Biochemist: The target is the molybdopterin synthase sulfur carrier subunit from unclassified Euryarchaeota: MRVTVRLMGPYKRAAGIDGDVALDVREPTLGGVLEALAERFPEAGRKLRRSRGKIDPAVWVVLNDAVLRGATPAHAVKDGDRIAFVPIVGGGLR

The starting antibody Fv is: VH: EVQLVQSGAEVKKPGASVKVSCKASGYTFTSYIIYWVRQAPGQGLEWIGEILPVISATNFNEKFKSRATLTVDTSTSTAYLELSSLRSEDTAVYYCARDGGDTYWGQGTLVTVSS VL: DIQMTQSPSSLSASVGDRVTITCKASQNIDNYLAWFQQKPGKAPKGLIRSASTLESGVPSRFSGSGSGTDFTLTISSLQPEDFATYYCQQSGGTSMTFGQGTKVEIK

Backbone model:
């Protein structure tokens, strides 16, 4: 399945991209999206994750223009979804 | 210092709409969620929804989703709540607040809905 | 929605007392819990975020503990300025919800 990802701030710089990126995702979850990101952009993938595969609490996850509170790697995604990873000061819910 | 300054009190009739503003200063406006909470007289706090200004992404309490609109104007560092189809039970003080790190609150805006 | 139940609804205490307020979530919210203080006619003020992290400028007599479903706000030695209503707030679900509040009164 295919999704569109927007990286912002330090994640955008780490990936070296100038816009949205399309990714082929094997597992239809946020975890699958993060795995595909890490394969293509290893440094950005490392910055987006904490140990044990958890999403960095210093990032907001936005799915199809909606803030996704409580986002976990198990959260479902579908073909054509748009995901944004947005850094925020203080790490959001930390 | 971080400040959230809200627009003044409003008196509305049932069926009307109200738009409350929340002007932010003292921090990078686009980097923090703004959320909205209301408090009816003598009652507790009720979350309405939130907006992430950098991309205008929103999330709503389902109770309000059909009547509430959240917007931002990043050029003036201002967030807006618009609530339509007002009823008397919408009489409350409406607050904006910044999420992400330390929490800051606006001073509140009293909206009174009466016939 | 995740329901938040505070206990007690109100309490009377003296300056210097240790005060404990509890908050119970209807579902696991990990550590996504905040505590707020509100005085009459004023906006709420943040005290604790992420269950146990003190916000800047908050006196060290305030502390938070717990994870999952059971959370506690403690005031180790109550001061005159601490008489207020306290709310917990969860942000671990798809929406935010507040507890109903705990009013802390003199005596």
């Amino acid at each position: 399945m295919r999704v569109t990802v927007r990286l912002m701030g330090p994640y955008k710089r780490a990936a070296g991209i100038d816009g949205d990126v399309a990714l082929d995702v094997r597992e239809p979850t946020l975890g699958g999206v993060l795995e595909a990101l890490a394969e293509r952009f290893p440094e950005a993938g490392r910055k987006l994750r904490r140990s044990r595969g958890k999403i960095d609490p210093a990032v907001w996850v936005v799915l199809n223009d909606a803030v996704l509170r409580g986002a976990t790697p198990a959260h479902a995604v579908k073909d054509g979804d748009r995901i944004a990873f947005v850094p925020i000061v203080g790490g959001g819910l930390r | 210092e971080v400040q959230l300054v809200q627009s003044g009190a409003e008196v509305k009739k049932p069926g009307a709409s109200v738009k409350v503003s929340c002007k932010a200063s003292g921090y990078t406006f686009t980097s923090y969620i703004i959320y909205w909470v209301r408090q009816a007289p003598g009652q507790g706090l009720e979350w309405i929804g939130e907006i992430l200004p950098v991309i205008s992404a929103t999330n709503f309490n389902e109770k309000f989703k059909s009547r509430a609109t959240l917007t931002v104007d990043t050029s003036t560092s201002t967030a807006y709540l618009e609530l339509s189809s007002l009823r008397s039970e919408d009489t409350a003080v409406y607050y904006c607040a910044r999420d992400g790190g330390d929490t800051y609150w606006g001073q509140g805006t009293l909206v009174t809905v009466s016939s | 929605d995740i329901q938040m139940t505070q206990s007690p609804s109100s309490l009377s205490a003296s300056v210097g007392d240790r005060v404990t307020i509890t908050c119970k979530a209807s579902q696991n919210i990990d550590n996504y819990l905040a505590w707020f203080q509100q005085k009459p006619g004023k906006a709420p003020k943040g005290l604790i975020r992420s269950a146990s992290t003190l916000e800047s400028g908050v006196p060290s007599r305030f502390s938070g503990s717990g994870s999952g479903t059971d959370f506690t706000l403690t005031i180790s030695s109550l001061q005159p300025e601490d008489f207020a209503t306290y709310y917990c707030q969860q942000s671990g679900g798809t929406s935010m919800t507040f507890g109903q509040g705990t009013k802390v009164e003199i005596k």

Structural biologist: The structures and binding effects here are all model predictions, so experiments might show something different.

Biochemist: Numbering each chain sequentially, is there any binding benefit from heavy-chain D99L?

Structural biologist: No predicted benefit, and no harm. In CDR-H3, Asp99 forms a salt bridge with target Arg69, whereas leucine rests against target Leu93. Heavy-chain Gly101 gains a backbone hydrogen bond to target Gly90, while heavy-chain Ile33 and Glu50 lose packing against target Val67 and Arg69, respectively. The gains and losses seem to cancel.

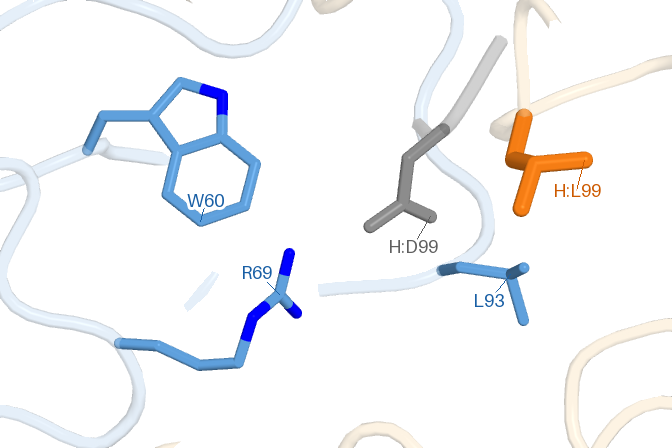
Heavy-chain D99L, with the old side chain gray, the new one orange, and target Trp60, Arg69 and Leu93 blue. Throughout, dashed lines are the polar contacts of just the one model drawn; only those that persist from model to model count as bonds in the text.

Biochemist: Is the heavy-chain S31D mutant predicted to improve on the incumbent, our best design so far?

Structural biologist: No, it's a step backward. Ser31 in CDR-H1 lies against target Val89, and the mutant can't be placed reliably. A charge may be unwelcome beside that hydrophobic side chain.

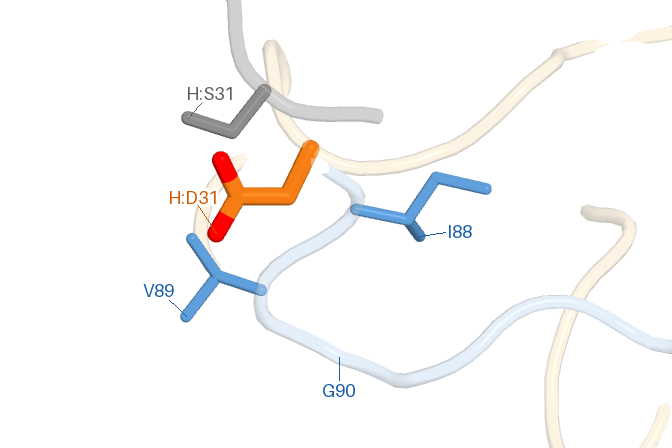
Heavy-chain S31D with target Ile88, Val89 and Gly90.

Biochemist: Would light-chain R49S be worth keeping?

Structural biologist: Not especially; predicted binding barely changes. Neither residue makes a consistent target contact from this framework position, which probably explains the indifference.

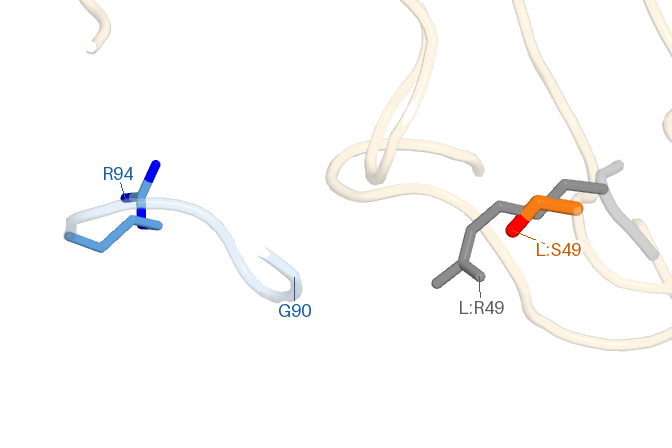
Light-chain R49S with target Gly90 and Arg94.

Biochemist: Any benefit from light-chain G93W?

Structural biologist: None. It's a predicted liability. Gly93 in CDR-L3 only grazes target Arg69, and with tryptophan the binding orientation becomes uncertain. The ring may not fit, or the loop may need glycine's flexibility.

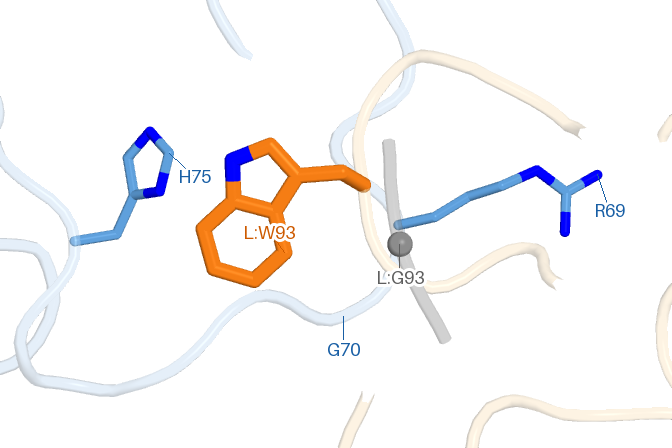
Light-chain G93W with target Arg69, Gly70 and His75.

Biochemist: Does heavy-chain N59V improve on the incumbent?

Structural biologist: No, it's modelled as a setback. Asn59 in CDR-H2 brushes target Val67 and Arg69, and valine yields no dependable complex. Such light contacts don't explain the loss.

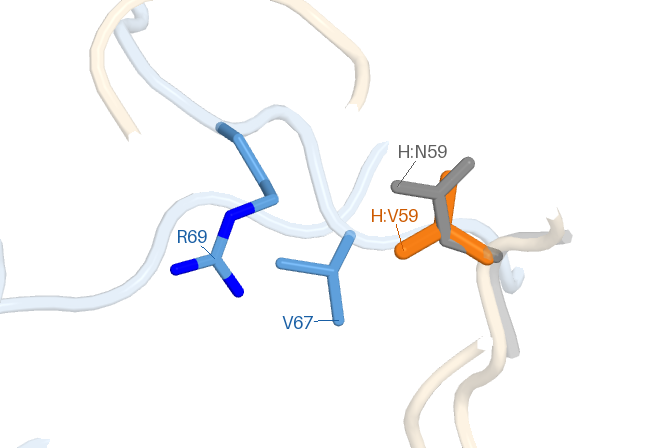
Heavy-chain N59V with target Val67 and Arg69.

Biochemist: If heavy-chain I55F were adopted, would it earn its place?

Structural biologist: Not really; computed binding is about the same. Ile55 in CDR-H2 sits against target Met8 and Val62. Phenylalanine keeps both and also reaches Arg6, Ala84 and Val86 on the target's strands, but heavy-chain Val54 loses target Met8. Covering more surface isn't automatically an advantage.

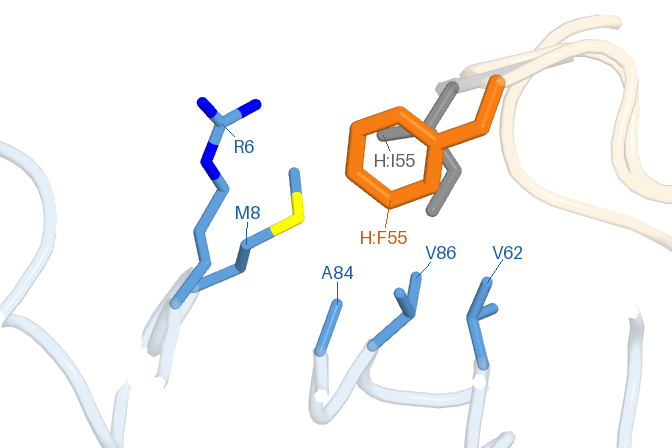
Heavy-chain I55F with target Arg6, Met8, Val62, Ala84 and Val86.

Biochemist: Does binding gain anything from heavy-chain L52Y?

Structural biologist: No, it's a large predicted liability. Leu52 in CDR-H2 nestles against target Trp60 and Val86. With tyrosine no convincing arrangement emerges, perhaps because its long, polar-tipped ring fits that hydrophobic patch poorly.

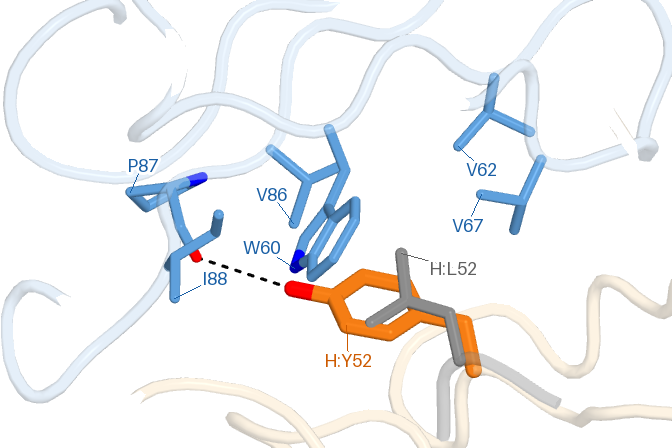
Heavy-chain L52Y with target Trp60, Val62, Val67 and Val86.

Biochemist: Is heavy-chain T58S expected to be an improvement?

Structural biologist: No, a step backward. Both residues at this CDR-H2 position form backbone-to-backbone hydrogen bonds with target Asp65 and Val67, so the contacts don't account for the decline.

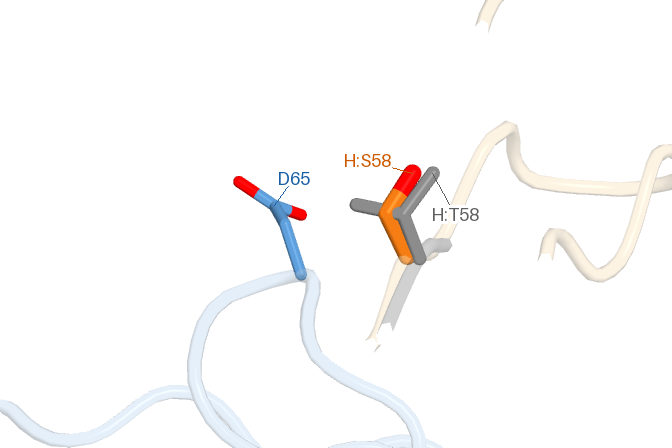
Heavy-chain T58S with target Asp65.

Biochemist: Would heavy-chain T58I be worth adopting?

Structural biologist: Not especially; predicted binding hardly moves. The backbone bond to target Asp65 stays, and the one to Val67 goes. Meanwhile, heavy-chain Thr28 meets target Val89, heavy-chain Ser31 hydrogen-bonds to target Trp60, and heavy-chain Leu52 reaches target Val67. Threonine and isoleucine are beta-branched, unlike serine, which may help keep this backbone extended for pairing.

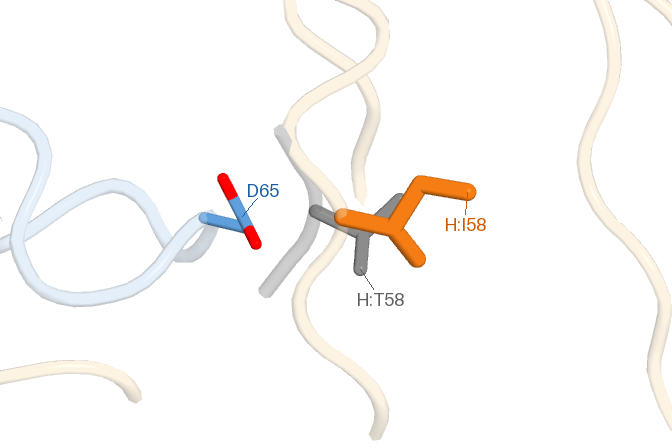
Heavy-chain T58I with target Asp65.

Biochemist: Any binding benefit from heavy-chain L52N?

Structural biologist: None; the prediction is far worse. Leucine's packing against target Trp60 and Val86 gives way to an uncertain complex. Asparagine is similar in size but polar, so together with tyrosine it suggests that both hydrophobicity and shape matter here.

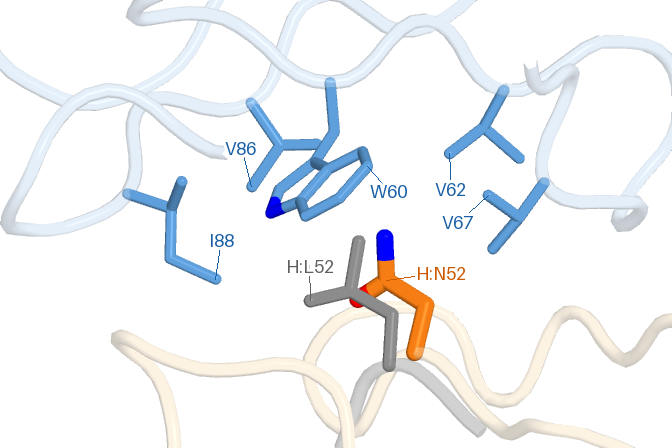
Heavy-chain L52N, laid onto the earlier design's pose, with target Trp60, Val62, Val67 and Val86.

Biochemist: Is the light-chain M96L mutant predicted to beat the incumbent?

Structural biologist: Yes, it's an improvement and becomes the incumbent. Both side chains lean on target Arg69 from CDR-L3, so the contacts offer no clear reason. Leucine is less flexible and may cost less to hold in place.

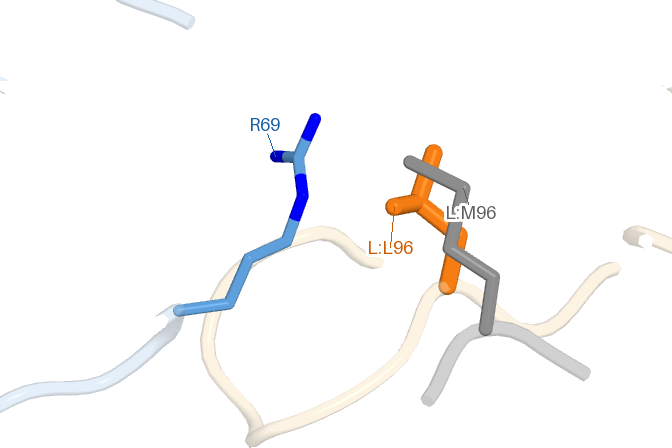
Light-chain M96L with target Arg69.

Biochemist: On that background, would heavy-chain D99L be worth keeping?

Structural biologist: Not especially; modelled binding again barely changes. It trades the salt bridge with target Arg69 for packing against target Leu93, which heavy-chain Tyr35 and light-chain Ser91 now also touch. Target Arg69 gains a hydrogen bond from heavy-chain Tyr35 but loses packing from heavy-chain Glu50. The bridge appears replaceable when other contacts compensate.

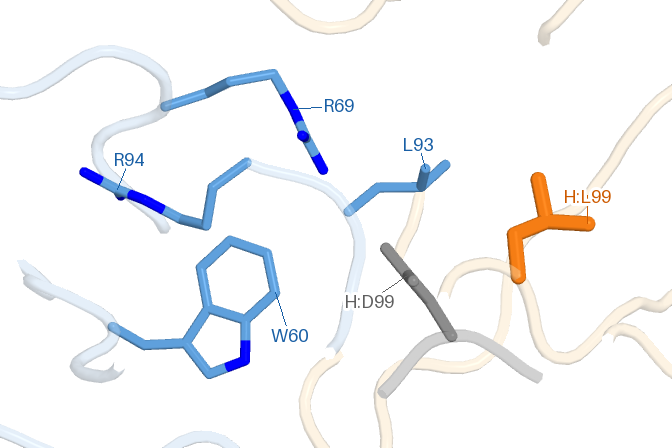
Heavy-chain D99L with target Trp60, Arg69, Leu93 and Arg94.

Biochemist: Any benefit from light-chain S50G?

Structural biologist: Yes, a predicted benefit, and the mutation is carried forward. Ser50 in CDR-L2 hydrogen-bonds to the backbone of target Leu93, while glycine scarcely reaches that residue. Losing a bond doesn't explain a gain, though glycine might leave the target's tail more room.

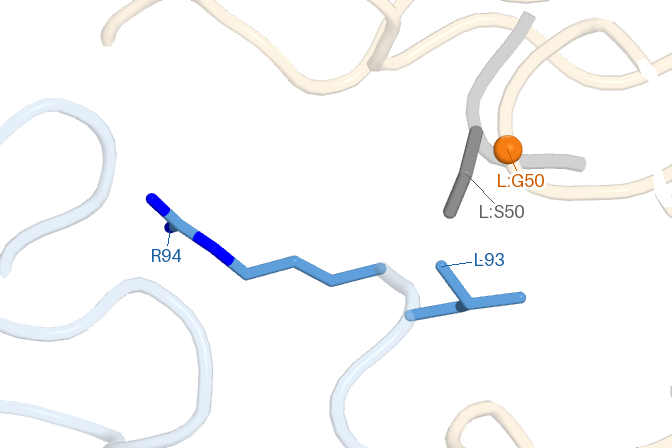
Light-chain S50G with target Leu93 and Arg94.

Biochemist: Does heavy-chain Y32H improve on this incumbent?

Structural biologist: No, they're predicted to be roughly equal. In CDR-H1, tyrosine lies against target Val89, whereas histidine hydrogen-bonds to its backbone. That looks like an even exchange, and tyrosine stays.

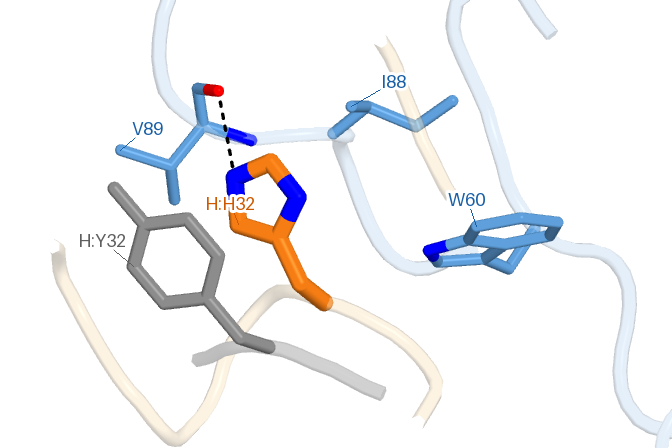
Heavy-chain Y32H with target Trp60, Ile88 and Val89.

Biochemist: If heavy-chain I33F were adopted, would it be worth keeping?

Structural biologist: No, predicted binding declines sharply. Ile33 in CDR-H1 contacts target Trp60, and phenylalanine adds target Val67. However, heavy-chain Leu52 loses target Trp60, heavy-chain Ala57 loses target Asp65, and heavy-chain Asp99 loses its salt bridge to target Arg69. The larger ring probably disturbs its neighbours' fit.

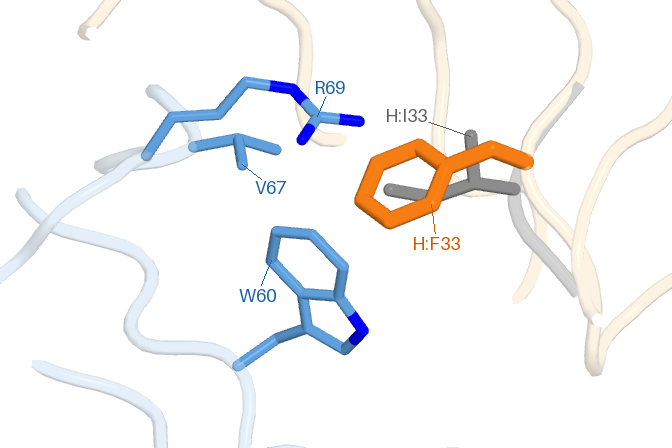
Heavy-chain I33F with target Trp60, Val67 and Arg69.

Biochemist: Is anything gained from light-chain G92L?

Structural biologist: Yes, computed binding improves, making this mutant the incumbent. Gly92 in CDR-L3 only skims target Gly70, while leucine settles against it and the antibody shifts. Heavy-chain Thr28 and Tyr32 gain packing against target Val89 and Ile88, respectively, and the heavy-chain Ser31 backbone hydrogen-bonds to target Trp60.

In exchange, heavy-chain Thr58 loses its bond to target Val67, light-chain Tyr32 leaves target Arg94, and light-chain Leu96 leaves target Arg69. A target glycine exposes backbone that leucine can cover, but the benefit may also come from the wider rearrangement.

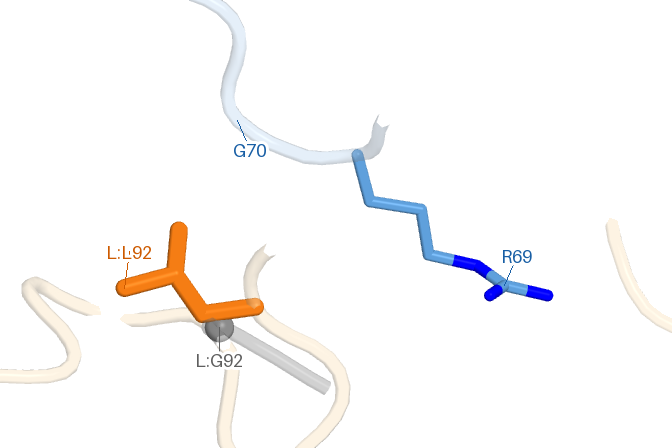
Light-chain G92L, with the old binder laid onto the new pose, beside target Arg69 and Gly70.

Biochemist: In this arrangement, is heavy-chain S31D predicted to be an improvement?

Structural biologist: No, a large step backward. Aspartate still touches target Val89 but loses the backbone hydrogen bond to target Trp60. The contacts just gained by heavy-chain Thr28 and Tyr32 vanish too. On both backgrounds, a carboxylate seems ill suited to this nonpolar stretch.

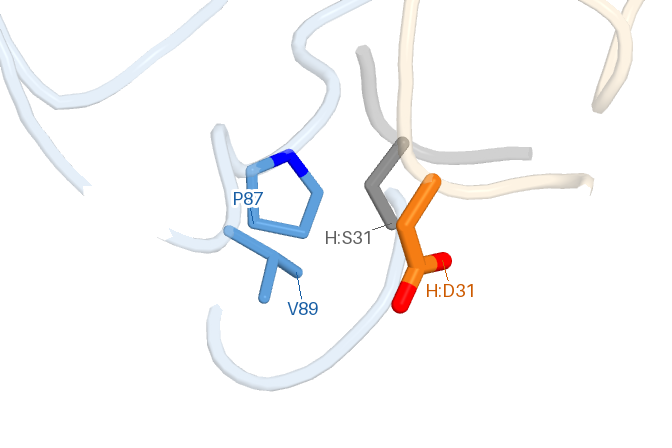
Heavy-chain S31D with target Pro87 and Val89.

Biochemist: Would light-chain L92N be worth adopting?

Structural biologist: No, predicted binding falls steeply. Asparagine makes only glancing contact with target Gly70, where leucine packs, and the antibody shifts again. Since leucine also beats glycine, nonpolar bulk probably matters here.

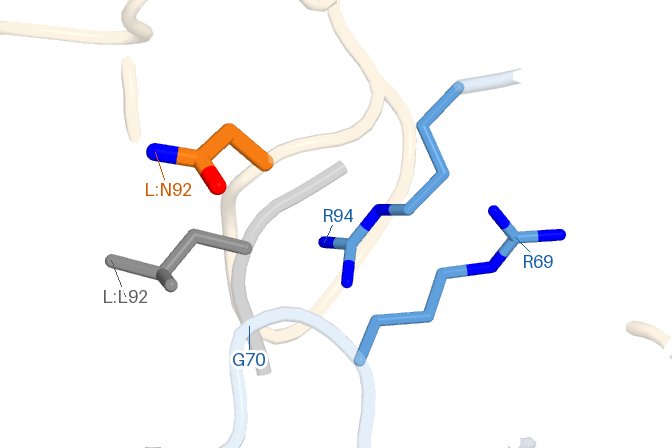
Light-chain L92N with target Arg69, Gly70 and Arg94.

Biochemist: Which design comes out best overall?

Structural biologist: The one carrying light-chain M96L, S50G and G92L. Its interface is confidently modelled, and it's predicted to bind far better than the starting antibody: VH: EVQLVQSGAEVKKPGASVKVSCKASGYTFTSYIIYWVRQAPGQGLEWIGEILPVISATNFNEKFKSRATLTVDTSTSTAYLELSSLRSEDTAVYYCARDGGDTYWGQGTLVTVSS VL: DIQMTQSPSSLSASVGDRVTITCKASQNIDNYLAWFQQKPGKAPKGLIRGASTLESGVPSRFSGSGSGTDFTLTISSLQPEDFATYYCQQSLGTSLTFGQGTKVEIK

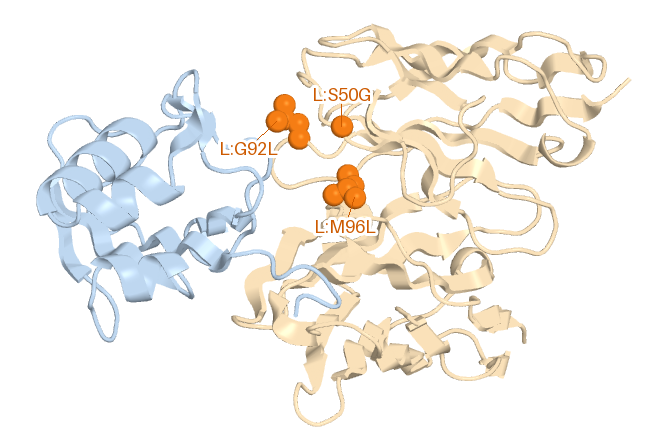
The whole final complex, with the target pale blue, the binder pale orange and side chains that differ from the start as orange spheres.

Biochemist: So what does this target want from a binder?

Structural biologist: The predictions favor medium-sized aliphatic side chains at heavy-chain 33 and 52, against the target's Trp60, Val67 and Val86 patch. Heavy-chain 55 accepts isoleucine or phenylalanine over target Met8 and Val62, and heavy-chain 58 seems to prefer a beta-branched residue as its backbone pairs with target Asp65. Along the target's Val89 loop, they favor small, neutral serine at heavy-chain 31, with tyrosine or histidine at 32. Heavy-chain Glu50 and Asp99 form salt bridges with target Arg69, although leucine can replace Asp99 on the backgrounds tried.

In the light chain, where all the predicted gains arise, they favor leucine at 92 against target Gly70, leucine at 96, and glycine at 50 and 93. They argue against aspartate at heavy-chain 31, phenylalanine at 33, tyrosine or asparagine at 52, serine at 58 and valine at 59, and against asparagine at light-chain 92 or tryptophan at light-chain 93.